Interviewer: The target is a bacterial winged helix-turn-helix domain-containing protein.

Its sequence is: MFKERREYMTELNPFKDNDPAIIQRLVFNLLNKGGKYSSADISIKLHISDPRGHIAKLRQKGVPILDEWCVSELGNRYKRYFIL

The starting minibinder is: QSVREQIRDLARYLAELARTAPREARSVIRQLREMGDEVAGASPEEFLARLEEVFRNARPEERPASPREVRRGLWKILLHVDDDPEIERLIREF

Here is the predicted structure of the unmutated complex.
């Protein structure tokens, strides 16, 4: 029970946050579900810093990650990412 | 043959399945998507075992896999073998 909940929330390996390959798989899994996510959304959900570097690596591998500009409630522009 | 080569062979098999039995390919792709975050940290050996199980459990679905669905399945496999030019080529063919 506790182990299964941890697996869904924080991953199986305590060093996963330092392994770029694991992080990229997590980013891909999130986007592959069909949602649109800002860099901040990805950081919060996956507990990682700098999702944009991982998105760039996925794009380099050929994953068709697109982006679109959005405006926050405070008026700041930001991007949301998604896979077609 | 190495684990990496076995995973690559299964990626080729998925691509062939998508052409010859696309309803069965859809089952493989759905199971791949359902392998969520719990396999993101899996060793290559663990991923291979899960992938083999996916093919053993595949059954024809009501609709065929689309090219988009095939590419998404192949990208998932590609991310577990890292920078494999043959899998990249298979993806471009769809």

Designer: Every structure and outcome here is a computed prediction, not a laboratory measurement.

Interviewer: What happens with R72->K and H80->D, both in the binder's helix 4?

Designer: Predicted binding is sharply reduced. R72 hydrogen-bonds to the target's N32 and to the backbone of N32, I83 and L84, whereas lysine merely rests against N32. D80 adds a salt bridge with target R25, yet the pair still loses, perhaps because lysine cannot replace arginine's broad, hydrogen-bonding head.

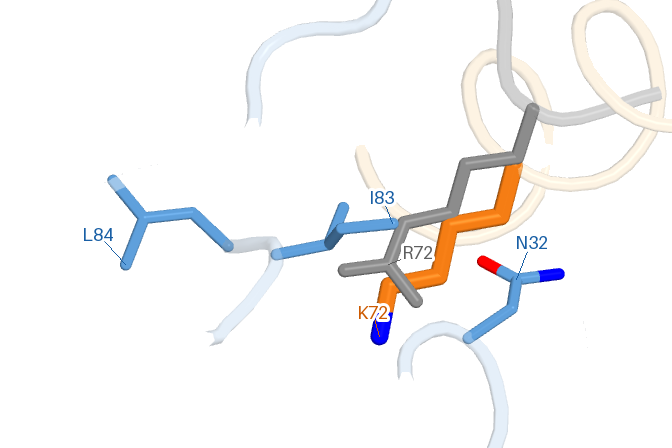
Binder mutation R72->K beside target N32, I83 and L84, with the old side chain gray, the new one orange and target residues blue. Here and below, any dashes link polar atoms that lie close in one sampled model; some don't hold up in repeat predictions, and the text doesn't count them.

Interviewer: What about E38->A in helix 2 with L79->F in helix 4?

Designer: The calculation strongly disfavors them. Position 38 makes no lasting target contact either way. L79 nestles against the target's F28 and L58; phenylalanine also reaches K61 and V63, and the binder shifts position. The ring may be too bulky for this hydrophobic patch.

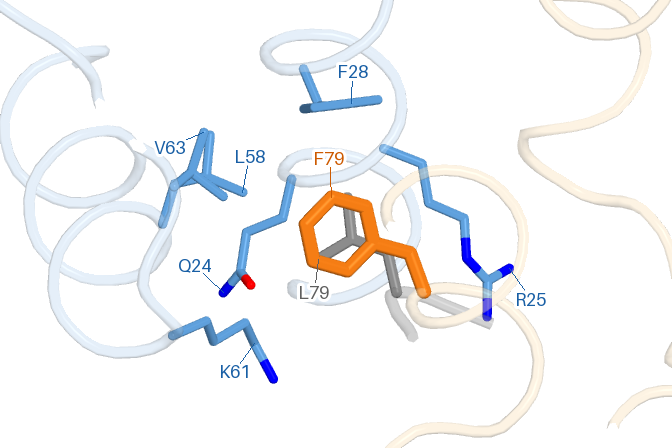
L79->F among target R25, F28, L58, K61 and V63.

Interviewer: And R72->K, L78->F and L79->V, all in helix 4?

Designer: The predicted effect is negative. K72 keeps a hydrogen bond to the target's N32 backbone but loses those to I83 and L84. The shorter V79 no longer reaches target L58, while F78 gains contact with K61. Either loss could matter.

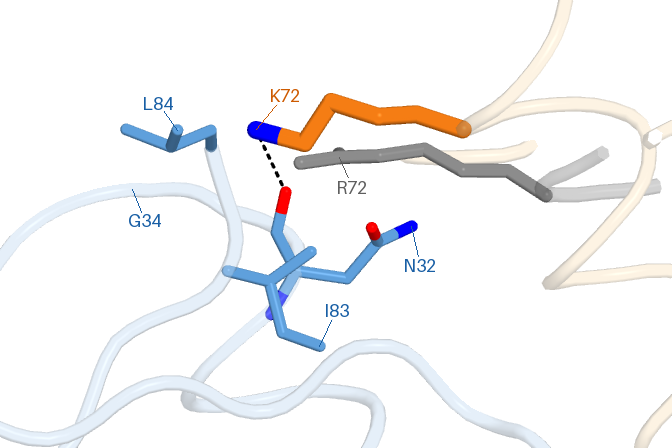
R72->K near target N32, I83 and L84.

Interviewer: How does the design with R68->Q, R72->Q and H80->Y fare?

Designer: It is predicted to weaken binding greatly. Both glutamines hydrogen-bond to the target's L84 backbone, but Q68 stops leaning on L84, and Q72 lacks arginine's bonds to N32 and I83. Y80 lies against target R25 as histidine does. Shorter, neutral side chains may serve this edge of the site poorly.

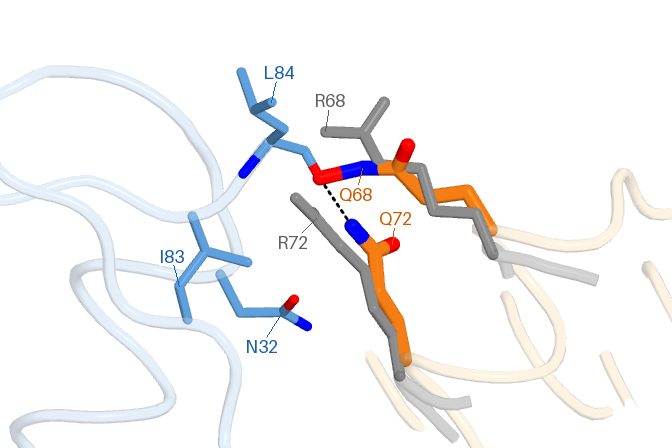
R72->Q and R68->Q with target N32, I83 and L84.

Interviewer: Take R33->Q and D37->P in helix 2, plus D82->F in the loop after helix 4.

Designer: Predicted binding falls steeply. Q33 gains a hydrogen bond to target N32, but P37 gives up aspartate's bond to N29 and only grazes L26. F82 trades a salt bridge with target K61 for contact with A21 and R25. The binder moves, and its R72 loses a bond to N32. Proline may also distort the helix.

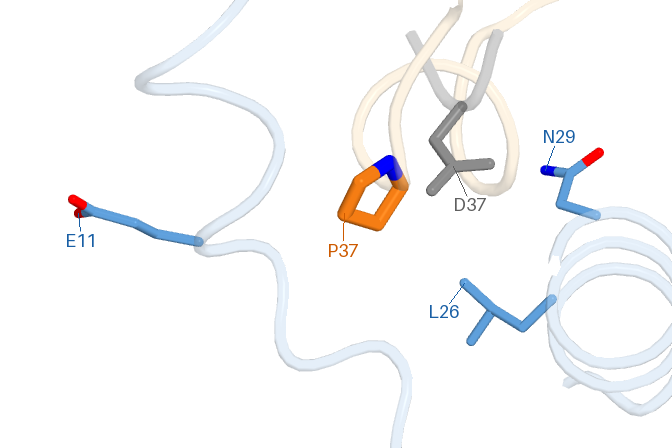
D37->P near target L26 and N29.

Interviewer: What do D9->E and Y13->R in helix 1 and E24->R in helix 2 do?

Designer: They are predicted to strengthen binding, and this design becomes the baseline. None of these positions holds a steady contact with the target before or after, so the contacts do not explain the gain.

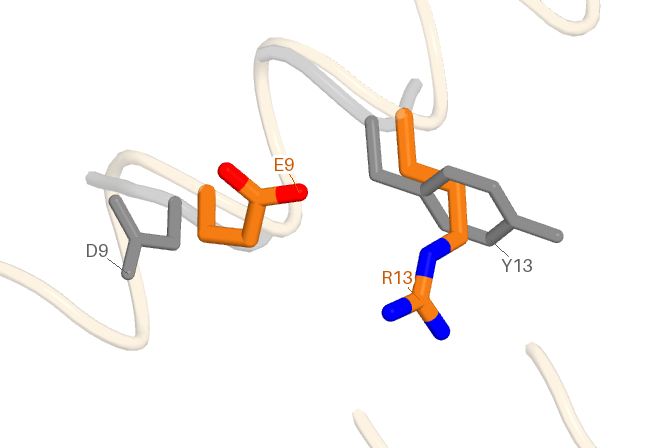
D9->E and Y13->R, with no target residue close enough to draw.

Interviewer: On that baseline, what about G36->Y in helix 2 with L79->F?

Designer: The predicted effect is strongly negative. G36 only brushes target N29, whereas Y36 bonds to it through the backbone and lies against N29 and K33. F79 extends leucine's contacts to target V63. More contact need not mean a better fit, and phenylalanine at 79 is again a suspect.

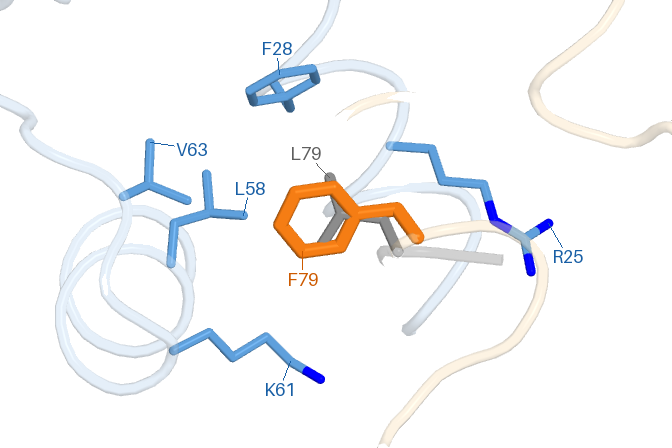
L79->F beside target F28, L58, K61 and V63.

Interviewer: Suppose W75->L in helix 4 is paired with E88->R in helix 5.

Designer: Predicted binding is essentially unchanged, so the baseline stays. W75 covers the target's F28, G62, V63 and P64; leucine keeps only F28 and V63. Unlike glutamate, R88 reaches the target, bonding to the backbone of Q60 and K61, while binder D83 loses its salt bridge with K61. Gains and losses may cancel.

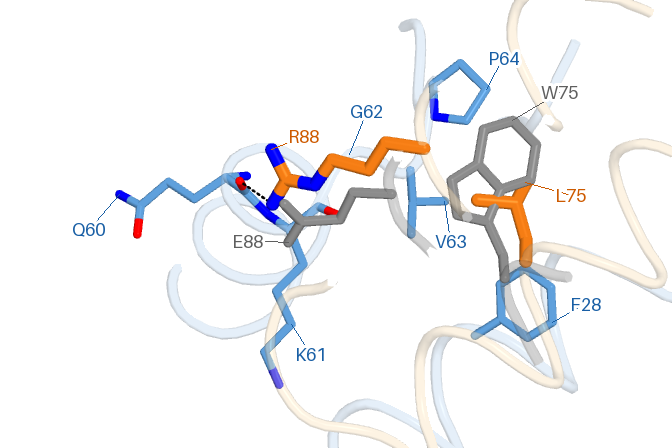
W75->L and E88->R with target F28 and the stretch from Q60 to P64.

Interviewer: How about R68->K and H80->F?

Designer: The calculation disfavors this pair. R68 rests on target L84, which lysine scarcely reaches. F80 keeps the contact with target R25 but lacks histidine's polar nitrogens, and binder D83 loses its salt bridge with K61. Either mutation could be responsible.

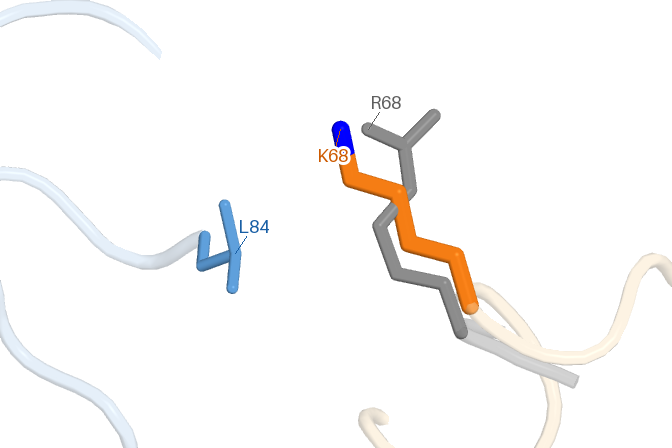
R68->K next to target L84.

Interviewer: What comes of K76->F in helix 4 with E88->R?

Designer: Predicted binding is improved, and both mutations join the baseline. F76 gives up lysine's hydrogen bond to target N29 but keeps the contact with F28, plausibly a good partner for an aromatic ring. R88 bonds to the target's K61 backbone. Binder D83 loses its salt bridge with K61, while in helix 2, R33 settles against target N32, G36 bonds to N29 and D37 pairs with K33. Neither mutation can take sole credit.

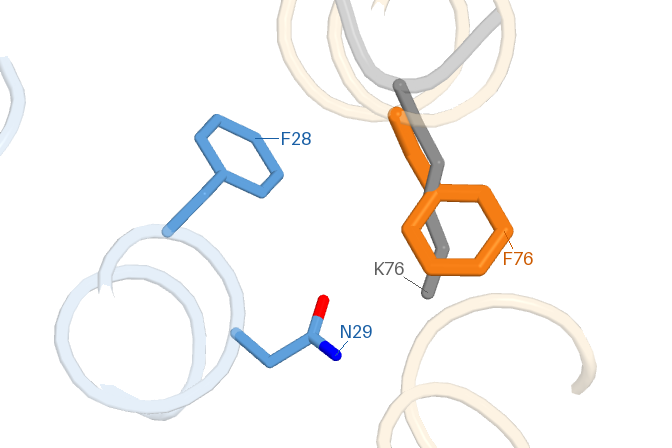
K76->F beside target F28 and N29.

Interviewer: From there, what about R33->F and A40->V in helix 2, with F76->H?

Designer: These are predicted to weaken binding substantially. F33 and H76 keep their contacts with target N32 and F28, respectively. Valine extends alanine's contact with target L26 to I22 and R25, but binder D37 loses its salt bridge and R88 its hydrogen bond. The branched side chain may crowd a close approach.

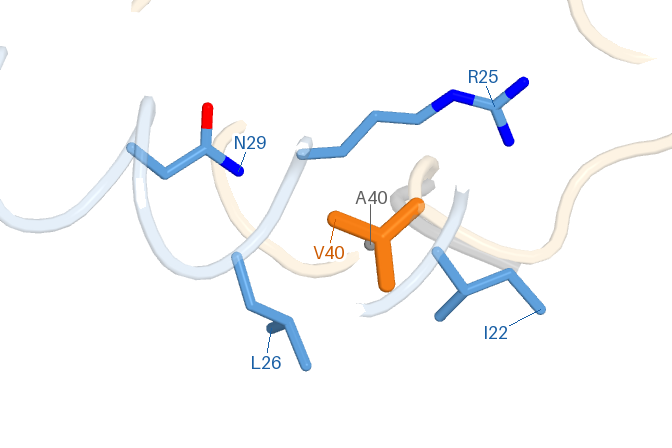
A40->V among target I22, R25, L26 and N29.

Interviewer: And E46->Q in helix 3 with F76->Y?

Designer: The predicted effect is negative. Position 46 has no stable target contact in either form. Tyrosine stays on target F28 and also touches N29, with no hydrogen bond from its added hydroxyl. The contacts give no clear reason for the decline.

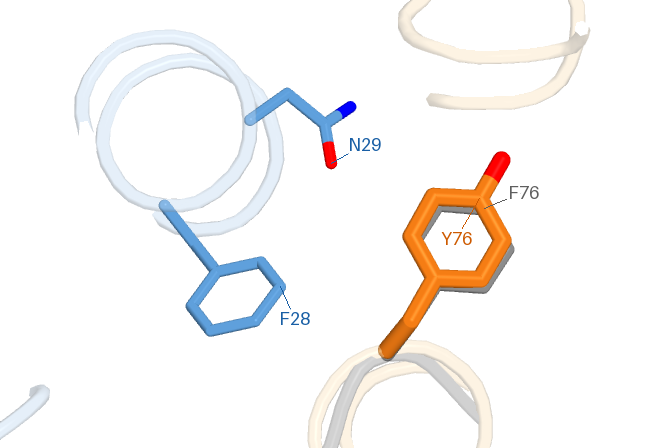
F76->Y with target F28 and N29.

Interviewer: What if G36->Q accompanies F76->Q?

Designer: Predicted binding stays about level, and the baseline is kept. Q36 adds hydrogen bonds with the target's N29 and N32, and Q76 still lies against F28, though binder D37 slips off L26. The new bonds may offset the lost ring, or position 76 may not need one.

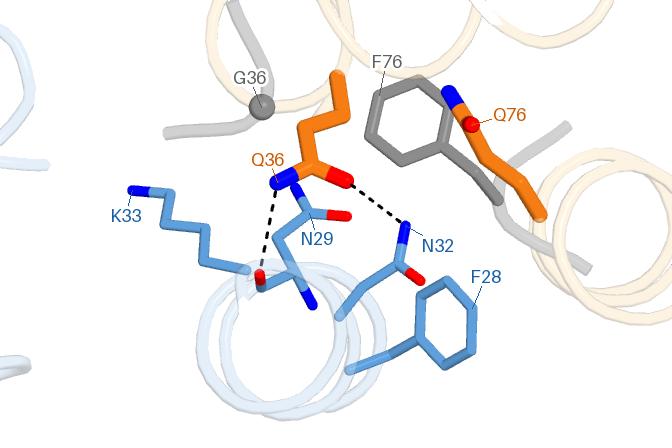
G36->Q and F76->Q near target F28, N29, N32 and K33.

Interviewer: How do R68->K and L79->A fare?

Designer: They are heavily disfavored by the calculation. Lysine preserves the contact with target L84 here. Alanine keeps the backbone bond to target R25 and touches F28, but cannot reach L58, probably leaving the hydrophobic patch underfilled. Binder R72 also comes away from I83, and D37 loses its salt bridge.

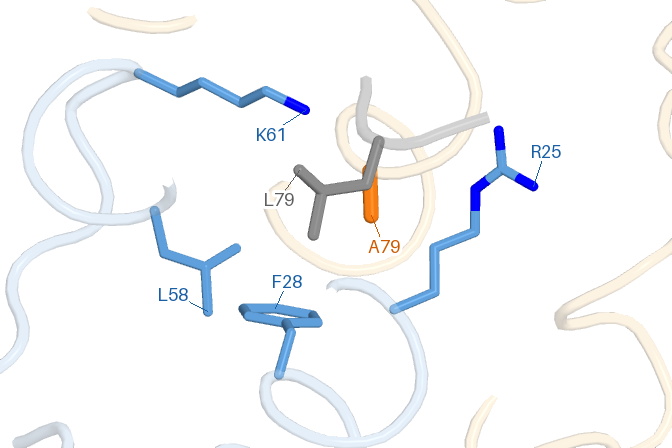
L79->A with target R25, F28, L58 and K61.

Interviewer: What about R33->V with H80->G?

Designer: Predicted binding is greatly reduced. Valine touches the target's K33 in place of N32. Glycine, lacking a side chain, all but abandons histidine's contact with target R25, and its flexibility may also loosen helix 4.

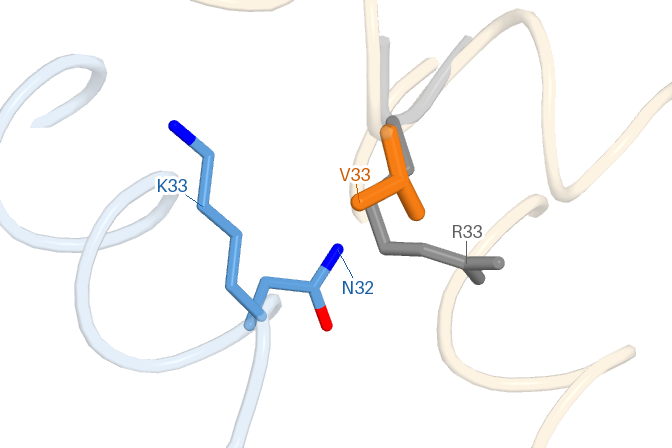
R33->V near target N32 and K33.

Interviewer: And R33->S with W75->H?

Designer: This pair is predicted to weaken binding. Serine loses arginine's contact with target N32. Histidine retains most of tryptophan's neighbors and bonds to the target's G62 backbone, but loses K61. Binder D37 and R88 also lose their links to K33 and K61. The smaller side chains may simply cover too little.

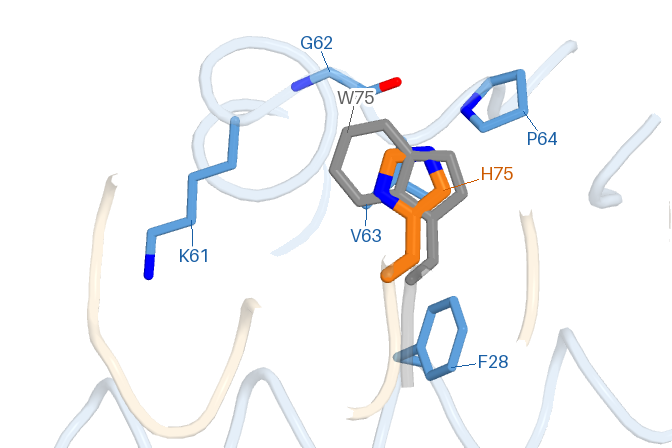
W75->H against target F28 and K61 through P64.

Interviewer: What follows from A40->R, R72->Y and W75->V?

Designer: The predicted effect is large and negative. R40 gains a salt bridge with target D17, but Y72 loses arginine's hold on I83 and lies against F28 and N32. V75 touches only target F28 and V63. The binder is displaced, suggesting that the new salt bridge cannot make up for the losses along helix 4.

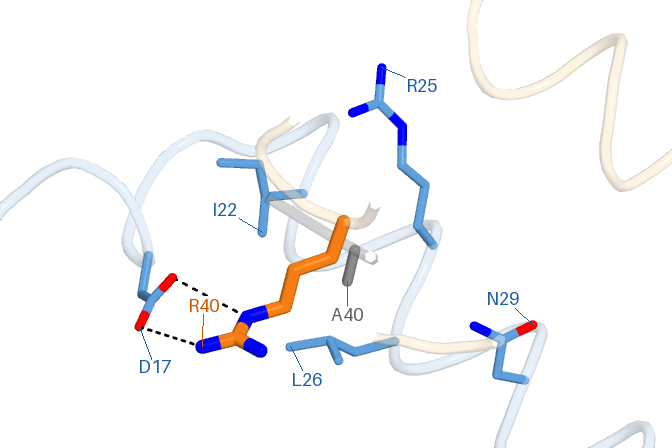
A40->R with target D17, I22, R25 and L26.

Interviewer: How about W75->F with H80->F?

Designer: Predicted binding is reduced. F75 covers much the same surface as tryptophan but misses target K61, and F80 stays on R25. Binder R33 leaves N32 and D37 loses its salt bridge, although R72 gains bonds to N32. An aromatic ring alone may not replace tryptophan's breadth or histidine's polarity.

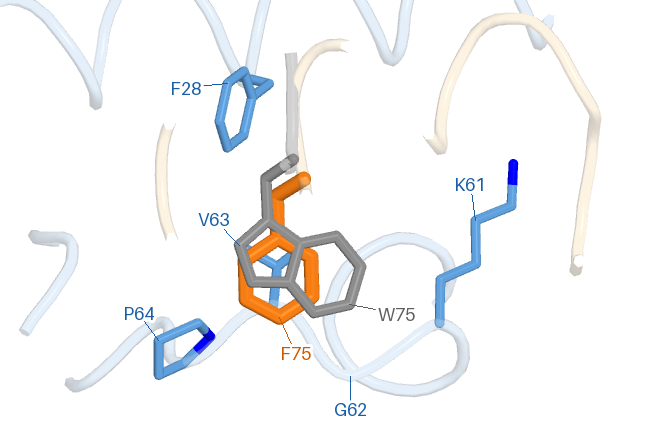
W75->F beside target F28 and K61 through P64.

Interviewer: And A40->E, L79->W and H80->L?

Designer: The calculation disfavors them severely, and cannot place the binder with any confidence. In the baseline, all three positions meet target R25, with A40 also against L26 and L79 against F28 and L58. Tryptophan may overfill that space, but there are no reliable new contacts to interpret.

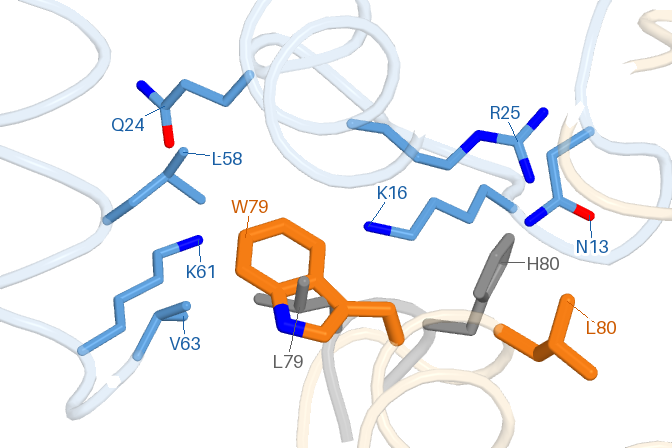
L79->W and H80->L near target R25, L58, K61 and V63.

Interviewer: Which design comes out best overall?

Designer: The one carrying D9->E, Y13->R, E24->R, K76->F and E88->R. Its predicted binding is far better than the starting design's, and its interface is modelled with confidence.

Its sequence is: QSVREQIRELARRLAELARTAPRRARSVIRQLREMGDEVAGASPEEFLARLEEVFRNARPEERPASPREVRRGLWFILLHVDDDPEIRRLIREF

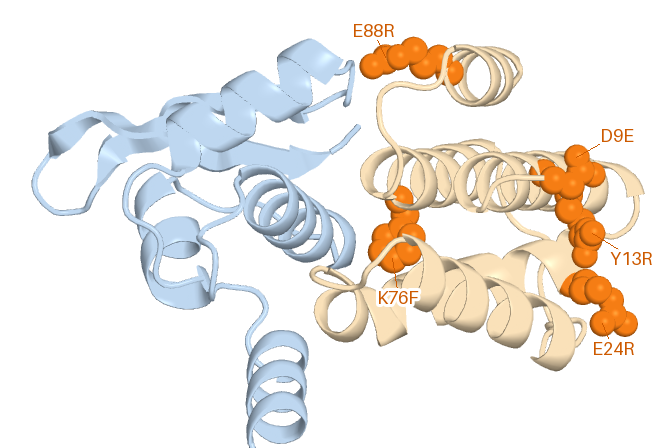
The whole final complex, with the target pale blue, the binder pale orange and side chains that differ from the start as orange spheres.

Interviewer: So what does this target want from a binder?

Designer: The predictions favor a hydrophobic face on helix 4 around the target's F28, with polar contacts at its edges, though mutations made together leave individual roles uncertain. Binder position 79 seems to need a medium-sized aliphatic side chain: leucine reaches target L58, and every design with something larger or smaller is disfavored. Broad W75 covers the target's K61 through P64, although leucine is tolerated alongside R88. F76 against F28 is favored together with R88, which bonds to the target's K61 backbone; glutamine at 76 is tolerated alongside Q36.

At the edges, the predictions favor keeping binder R72 at target N32 and I83, R68 at L84, and H80 at R25. In helix 2, they favor R33 at target N32, D37 at N29 and K33, and a small A40 near L26. They argue against proline at 37, glycine at 80 and extra bulk at 40 or 79, and against assuming that an added contact improves a design.